# Redesigning an antibody interface against archaeal ACR

The starting design is an antibody Fv that lays its long heavy-chain CDR-H3 loop along a strand of ACR, a protein from Archaea. All structures and binding outcomes here come from computation, not measurement.

The target: MIRNKTSKKVLARNLKHCHSAWAKGLGCMFTFSMKHALIFHFKKQAYADLHMFFVFHPIDVLWLDGKKRVVDLEKKLLPFTYRSARCKSKFVLEFEPGTIQKTRTKLGDLIYFANNA

The starting design: VH: QVQLQESGPGLVKPSETLSLTCTVSGGSVLSFSYSNGWIRQPPGKGLEWIGSIIFFGRTYYNPSLKSRVTISVDTSKNQFSLKMNSMTAADTAVYYCAREDSDDVFGGILVWHYAFQYWGQGTLVTVSS VL: QSALTQPPSVSGAPGQRVAISCTGSSADIGDNNDFHWYQQLPRTAPKLLIYGNDERPSGVPDRFSGSQSGTSASLVITGLQPEDEADYFCQSFQPLTFVYVFGTGTKVTVL

This is the structural model for those sequences.
Amino acid sequence: MIRNKTSKKVLARNLKHCHSAWAKGLGCMFTFSMKHALIFHFKKQAYADLHMFFVFHPIDVLWLDGKKRVVDLEKKLLPFTYRSARCKSKFVLEFEPGTIQKTRTKLGDLIYFANNA
Amino acid sequence: QVQLQESGPGLVKPSETLSLTCTVSGGSVLSFSYSNGWIRQPPGKGLEWIGSIIFFGRTYYNPSLKSRVTISVDTSKNQFSLKMNSMTAADTAVYYCAREDSDDVFGGILVWHYAFQYWGQGTLVTVSS
Amino acid sequence: QSALTQPPSVSGAPGQRVAISCTGSSADIGDNNDFHWYQQLPRTAPKLLIYGNDERPSGVPDRFSGSQSGTSASLVITGLQPEDEADYFCQSFQPLTFVYVFGTGTKVTVL
Repeated sequence: MIRNKTSKKVLARNLKHCHSAWAKGLGCMFTFSMKHALIFHFKKQAYADLHMFFVFHPIDVLWLDGKKRVVDLEKKLLPFTYRSARCKSKFVLEFEPGTIQKTRTKLGDLIYFANNA
Repeated sequence: QVQLQESGPGLVKPSETLSLTCTVSGGSVLSFSYSNGWIRQPPGKGLEWIGSIIFFGRTYYNPSLKSRVTISVDTSKNQFSLKMNSMTAADTAVYYCAREDSDDVFGGILVWHYAFQYWGQGTLVTVSS
Repeated sequence: QSALTQPPSVSGAPGQRVAISCTGSSADIGDNNDFHWYQQLPRTAPKLLIYGNDERPSGVPDRFSGSQSGTSASLVITGLQPEDEADYFCQSFQPLTFVYVFGTGTKVTVL
């Protein structure tokens, strides 16, 4: 479960953790919808750009710092687009479109998720 | 191992267009995970970033040069190129091509340091009247 | 056009420690910008020496180290060797405008 602790809303009930540097996961590539939120973990804060090539549905994106605060966000990132990082992040979270709006998630909000859930 | 080699004319007349090409070997311009750039160094001076091109063809340019610079890629030749219009004596410099490969940790996410890992040997371009 | 400020030159005897500063202008003071360092030996291309403030690429000796504090960065060379005589450039990146910014360069002289 992923929660916005600031707005007191649930962002997603089901999630998948992505830790490995080995490129075995395709993220949302070759998909038409999301079944789970995705959490990408970086060992060190990094500039994490997203590409949406071969992603056939929009997504909502949160970039989080090491304290799990929202440092950047994108509502409805469209298929076949590229989104440059605006700052360093420790986590990138991907959700079904509309999640940010429904939960009223904003820059600076504190996000909760268990590392092994 | 990735290697870069600049090619093009060493002499350009004022007001003419510079055209340089960088050939990539030991790697691919078709990779999902590269950023290729051009940097110049006037004799006895520092380094100036000219612009960069990413795998999917998006370009970024130094704002001071943007109006007269074009960077492109030719995937069939494994090359990327610089065109710079309206050359003047102030544009006399050694021109380098350079590259960063991203730490691509997951599909759809590209991790950048925004540093240049690989450099060509450079080519001197003189603008003479 | 912005540039990162470095001292024009520093010098030291073999075995000594030298430090090179790199400072962004007010316009380049970003909270999250990383600094990178390049070594340029005479008549050669720059070579990446330090990235991400403090990371050394493979093959770079551990006598080279980097650090960052606020809007400034530092390159330190301990145990200075004759082959370290070169020009050193810092570099940062502005993610909001997508611009690479190089420092003014520092000539290291080994006495």

Numbering runs sequentially along each chain. Antibody residues are marked heavy or light, and all others belong to the target.

Heavy G108, L110 and W112 form backbone hydrogen bonds with H51, D49 and Y47, much like an extra strand in a sheet. Heavy F106, I109 and V111 cover the patch around F40 and F42, while acidic light-chain residues meet K44 and K88.

## The strand-pairing loop

Heavy F106 rests on C18, H19, S20 and F40, and heavy W112 hydrogen-bonds to D49, Y82 and the Y47 backbone. What would you expect heavy F106->I and W112->P to do to binding?

Result: Probably weaken it, so the starting design stays. The isoleucine still reaches F40, but the proline merely leans on D49. Proline has no backbone NH to donate, and the lost hydrogen bonds are the likely cost.

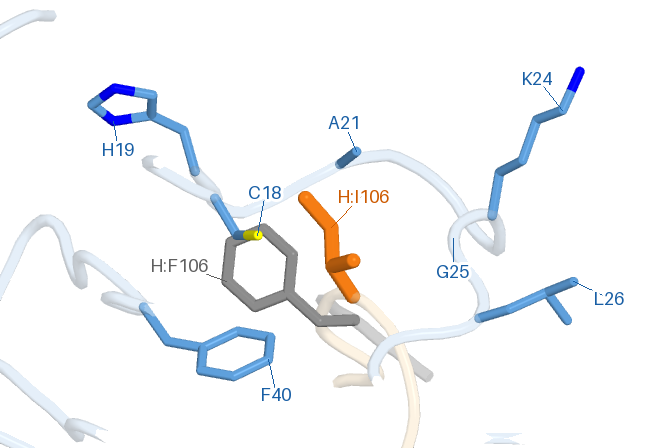
Heavy F106->I near C18, A21 and F40, with the old side chain gray, the new one orange and target residues blue. Dashes in these pictures mark polar contacts in a single prediction; some don't hold up in repeat predictions, and the text doesn't count them.

Heavy G108 holds H51 through its backbone alone. Would ordering heavy G108->N give us a better binder?

Result: Yes, a better predicted binder, and it becomes the best design so far. Asparagine keeps the pairing, nestles against M29 and H51, and adds hydrogen bonds to E94 and the H51 backbone. Its small amide seems to satisfy polar groups that glycine leaves unused.

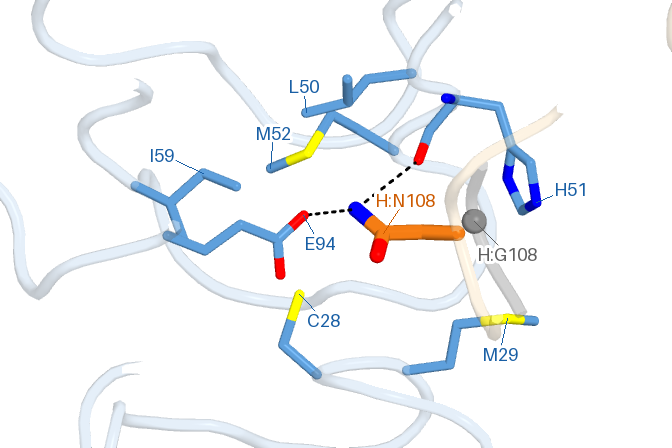
Heavy G108->N among M29, H51 and E94.

## Around the rim and the F40 patch

Heavy F56 touches F53, and light D34 forms a salt bridge with K88. Do heavy F56->W and light D34->Y improve recognition?

Result: No, predicted recognition worsens, and we drop both. The tryptophan finds no steady contact. The tyrosine lies against K88 and bonds to the Q45 backbone, but cannot pair charges. Either loss could be responsible.

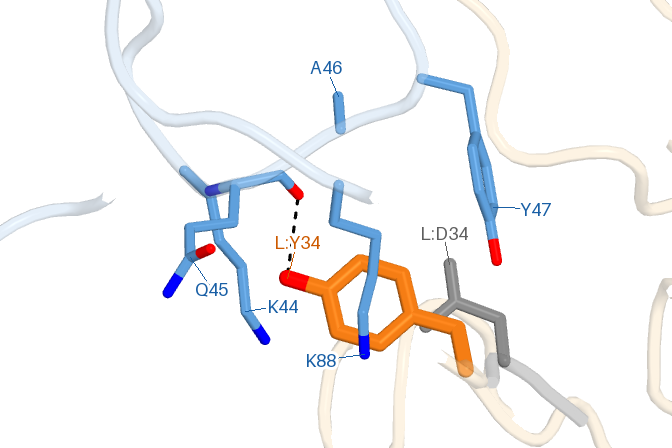
Light D34->Y near Q45 and K88.

Heavy D104 has no steady partner. What should heavy D104->W do to binding?

Result: Probably nothing, so we leave it out. The tryptophan reaches S20 and F42, but heavy F106 gives up H19 and F42 while regaining C18. This looks like an exchange of contacts with no net gain.

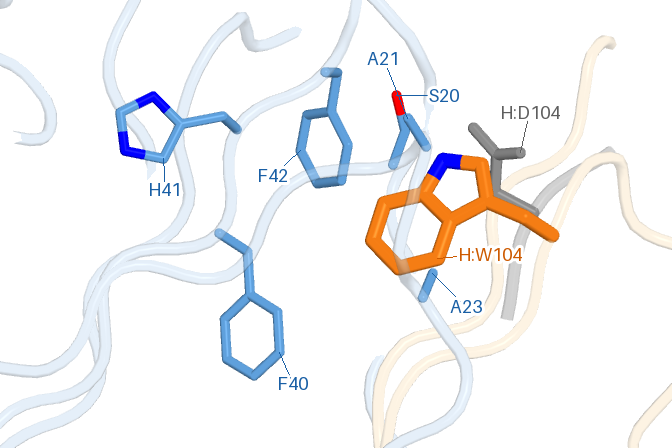
Heavy D104->W beside S20 and F42.

Heavy F32 touches H51, F53 and F54; heavy F56 meets F53; heavy F106 covers H19, S20, F40 and F42; and light N32 grazes K88. Would heavy F32->W, F56->M and F106->R with light N32->R make a better binder?

Result: No, an equivalent one by prediction, and none is kept. Heavy W32 shifts to M29 and F54, heavy M56 keeps F53, and light R32 brushes Y47. Heavy R106 still lies on F40 and bonds to the backbone of C18, H19 and H41, suggesting that this position needs no ring.

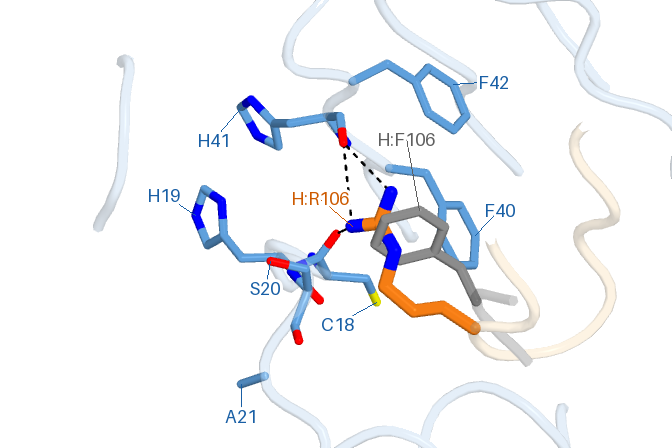
Heavy F106->R near C18, H19, F40 and H41.

Heavy I109 sits among F40, F42, A48, L50 and V92, with heavy F106 alongside. Heavy R58 touches Y82, and light P95 touches Y47 and R86. Do heavy R58->Q, F106->L and I109->F with light P95->W improve recognition?

Result: No, predicted recognition is far worse, and the mutant is discarded. The modelled pose is too uncertain to read contacts from. Phenylalanine may overfill the hydrophobic pocket, but the other substitutions could equally be at fault.

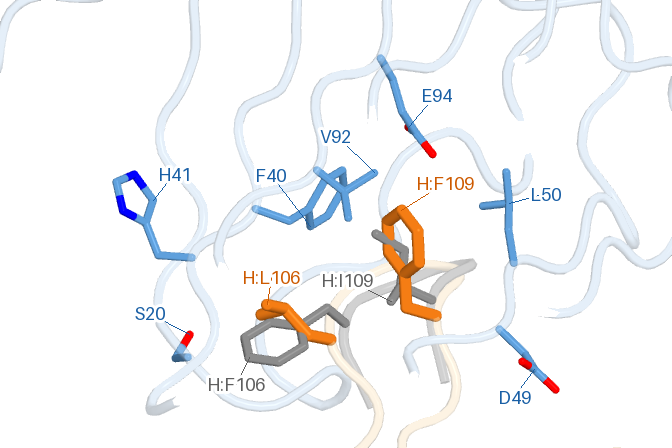
Heavy I109->F and F106->L near F40, L50 and V92.

Heavy F32 lies across H51, F53 and F54. What would you expect from heavy F32->P?

Result: Probably no change in binding, so phenylalanine stays. Proline makes no lasting contact, which suggests that the ring contributes little despite its aromatic neighbors.

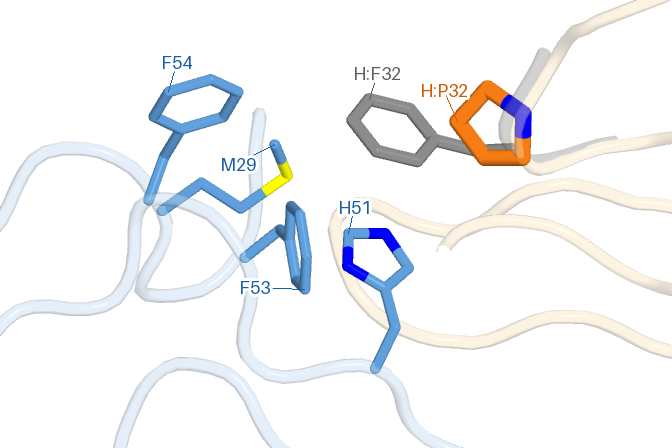
Heavy F32->P opposite H51, F53 and F54.

Heavy F55 contacts H51, F53 and Y82; heavy Y60 skims Y82; heavy F106 covers the F40 patch; and light D34 pairs with K88. Is a mutant with heavy F55->V, Y60->A and F106->A plus light D34->E a better binder to order?

Result: No, it is predicted to be worse, and we pass. The salt bridge survives, but heavy V55 retains only Y82, heavy A60 touches nothing steadily, and heavy A106 meets only K24 and F40. Shrinking these rings together probably sacrifices too much packing.

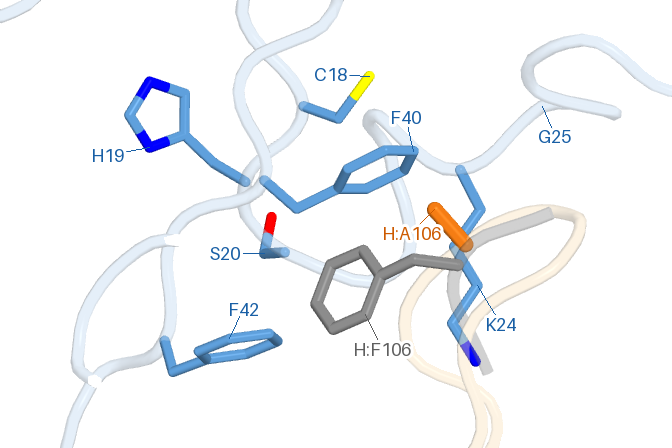
Heavy F106->A near K24, F40 and F42.

## Along the D49 and H51 strand

Heavy F106 contacts H19, S20, F40 and F42, while heavy L110 pairs with the D49 backbone and leans on H51. Do heavy F106->I and L110->V improve recognition?

Result: Yes, predicted recognition improves, and both join the best design so far. Isoleucine keeps the same partners, and valine keeps the pairing but releases H51. The contacts don't explain the gain, though beta-branched residues favor extended backbones and may steady the loop. The result also points to the proline as the first mutant's problem.

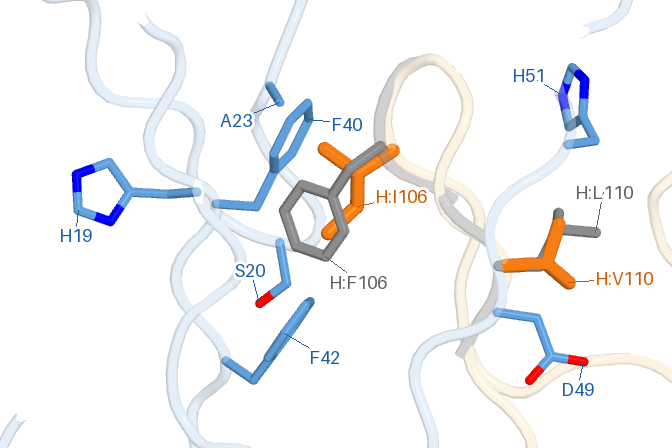
Heavy F106->I and L110->V near F40, F42, D49 and H51.

Heavy F56 touches F53, heavy N108 bonds to H51 and E94, heavy I109 fills the pocket by L50, and heavy W112 bonds to Y47, D49 and Y82. How should heavy F56->G, N108->G, I109->V and W112->F affect binding?

Result: They probably weaken it greatly, so none is kept. The backbone pairing persists, but the side-chain hydrogen bonds of heavy N108 and W112 vanish, plausibly the main cost. Heavy G56 also loses F53, and heavy V109 loses A48 and V92.

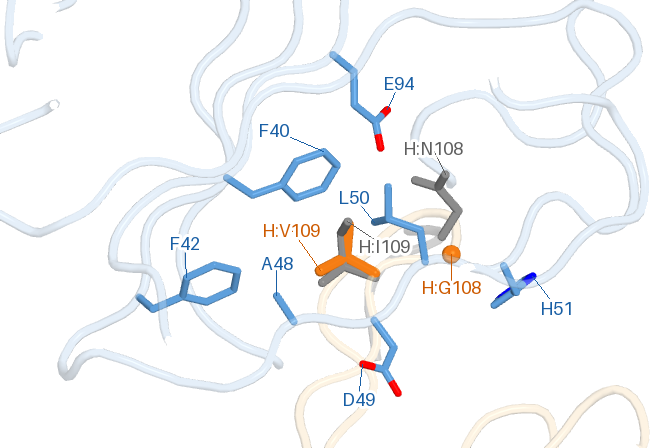
Heavy N108->G and I109->V near L50, H51 and E94.

Heavy F32 now touches H51 and F54. Would ordering heavy F32->S get us a better binder?

Result: No, the prediction is for an equivalent binder, and we leave it out. Serine, like proline, makes no steady contact, again implying that this ring is dispensable.

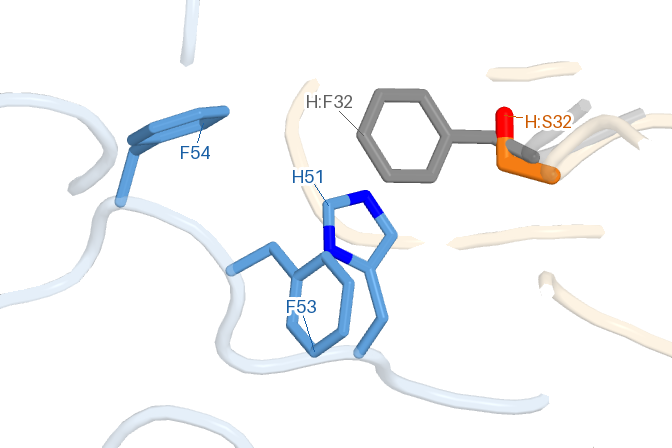
Heavy F32->S opposite H51 and F54.

Heavy I54 touches Y82; heavy D104 meets S20 and the A21 backbone; heavy I109 occupies its pocket; and heavy Y114 rests on Y47 and hydrogen-bonds to D49. Do heavy I54->L, D104->E, I109->V and Y114->R improve recognition?

Result: Yes, predicted recognition improves, making this the best design so far. Heavy R114 keeps Y47 and forms a salt bridge with D49, and light F93 now reaches Y47 too. Heavy L54 keeps Y82, heavy E104 keeps S20, and heavy V109 keeps F40, F42 and L50. The charge pair is an appealing explanation, but no mutant isolates it.

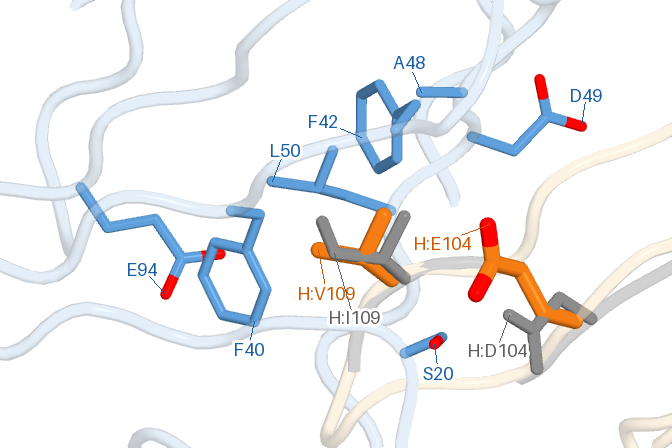
Heavy I109->V and D104->E near S20, F40, F42 and L50.

## The E94 corner and its surroundings

Heavy N108 bonds to H51 and E94. Heavy F55 contacts H51, F53 and Y82, while heavy I106 and V109 share F40. What would you expect of heavy F55->V, I106->F, N108->R and V109->I?

Result: Probably much weaker binding, so we drop them. Arginine gains a salt bridge with E94 but loses M29 and the side-chain bond to the H51 backbone, and heavy V55 falls out of contact. The other two substitutions restore residues tolerated earlier, so suspicion falls on these losses.

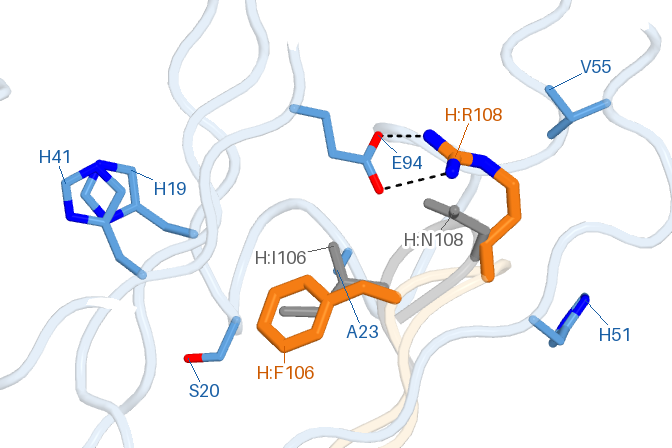
Heavy N108->R and I106->F near H19, H51 and E94.

Heavy G107 skims L26, G27, M29 and H51; heavy V109 touches F40, F42 and L50; heavy W112 bonds to Y47, D49 and Y82; and light P95 meets Y47 and R86. Would heavy G107->D, V109->I and W112->F with light P95->L give a better binder?

Result: No, a worse one by prediction, and it is set aside. Isoleucine regains A48 and V92, and leucine keeps proline's partners. Aspartate bonds to the C28 and M29 backbone but sits near the like-charged E94, while phenylalanine loses tryptophan's hydrogen bonds. Either drawback may outweigh the gains.

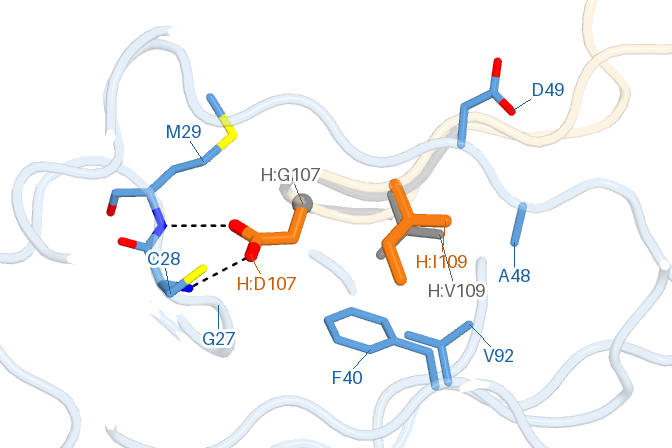
Heavy V109->I and G107->D near C28, M29, F40 and V92.

Heavy Y60 grazes Y82 and S84, heavy V105 has no steady partner, light G52 brushes K44, and light F93 touches Y47. Do heavy Y60->P and V105->R with light G52->V and F93->I improve recognition?

Result: No, predicted recognition falls sharply, and none is kept. Only light V52 still grazes the target, and neighboring contacts with Y82 and R86 slip. These modest changes hardly explain the drop; the proline or the replaced glycine may distort a loop.

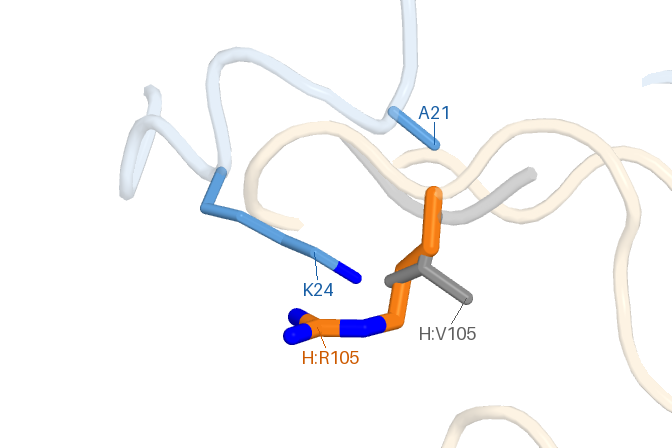
Heavy V105->R near A21 and K24.

Heavy E104 touches S20, and heavy N108 lies against M29 and V55 while bonding to H51 and E94. What should heavy E104->G and N108->P do to binding?

Result: Probably weaken it greatly, so both are dropped. Glycine loses S20. Proline keeps M29, V55 and the backbone pairing, but the amide's hydrogen bonds are gone, which is the likelier cause.

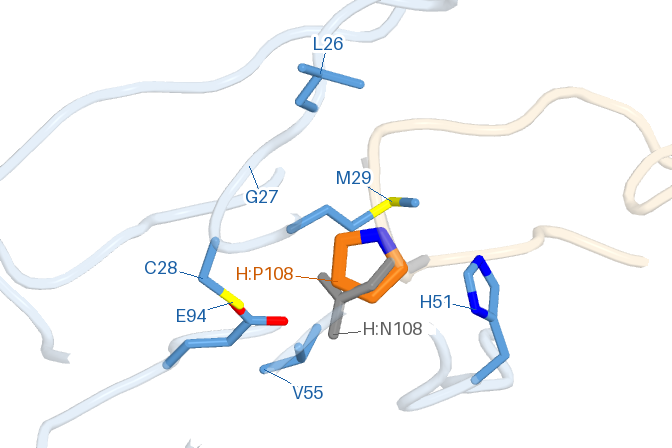
Heavy N108->P among M29, H51, V55 and E94.

Heavy N108 bridges H51 and E94, and heavy V110 pairs with the D49 backbone. Would ordering heavy N108->L and V110->L give us a better binder?

Result: No, a far worse predicted binder, so neither is kept. Heavy L110, tolerated earlier, touches H51 and Y82. Heavy L108 resembles asparagine in shape and keeps M29 and V55, but its side chain cannot hydrogen-bond, again implicating the amide.

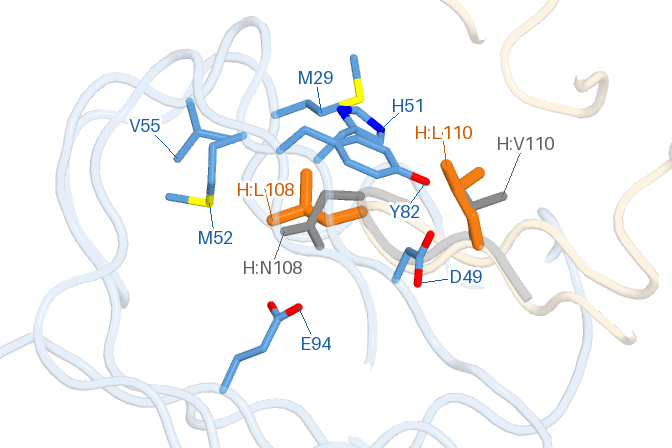
Heavy N108->L and V110->L near M29, H51, Y82 and E94.

## What ACR wants from a binder

The best design overall carries heavy I54->L, D104->E, F106->I, G108->N, I109->V, L110->V and Y114->R. It is predicted to bind far better than the start, with a confidently modelled interface.

Its sequence: VH: QVQLQESGPGLVKPSETLSLTCTVSGGSVLSFSYSNGWIRQPPGKGLEWIGSILFFGRTYYNPSLKSRVTISVDTSKNQFSLKMNSMTAADTAVYYCAREDSDEVIGNVVVWHRAFQYWGQGTLVTVSS VL: QSALTQPPSVSGAPGQRVAISCTGSSADIGDNNDFHWYQQLPRTAPKLLIYGNDERPSGVPDRFSGSQSGTSASLVITGLQPEDEADYFCQSFQPLTFVYVFGTGTKVTVL

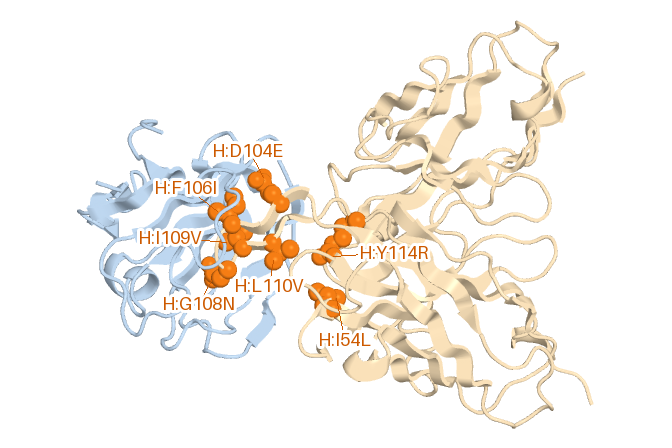
The final complex, with the target pale blue, the binder pale orange and side chains that differ from the start as orange spheres.

The predictions favor an extended CDR-H3 that pairs with the backbone of Y47, D49 and H51. Asparagine at heavy 108, bonding to H51 and E94, has the clearest support, since it helps on its own. Tryptophan at heavy 112 reaches D49 and Y82, and every mutant replacing it fares worse, though always alongside other substitutions.

The favored design puts branched hydrophobic residues at heavy 106, 109 and 111 over the F40 and F42 patch, with valine at heavy 110. It also keeps phenylalanine at heavy 55 and matches charges: heavy R114 with D49, light D34 with K88, and light E55 with K44. Heavy 32 and 104 appear forgiving.

The predictions argue against removing the hydrogen-bonding side chains at heavy 108 and 112. More tentatively, they discourage a bulky ring at heavy 109, an acid near E94, and shrinking several CDR-H2 aromatics at once.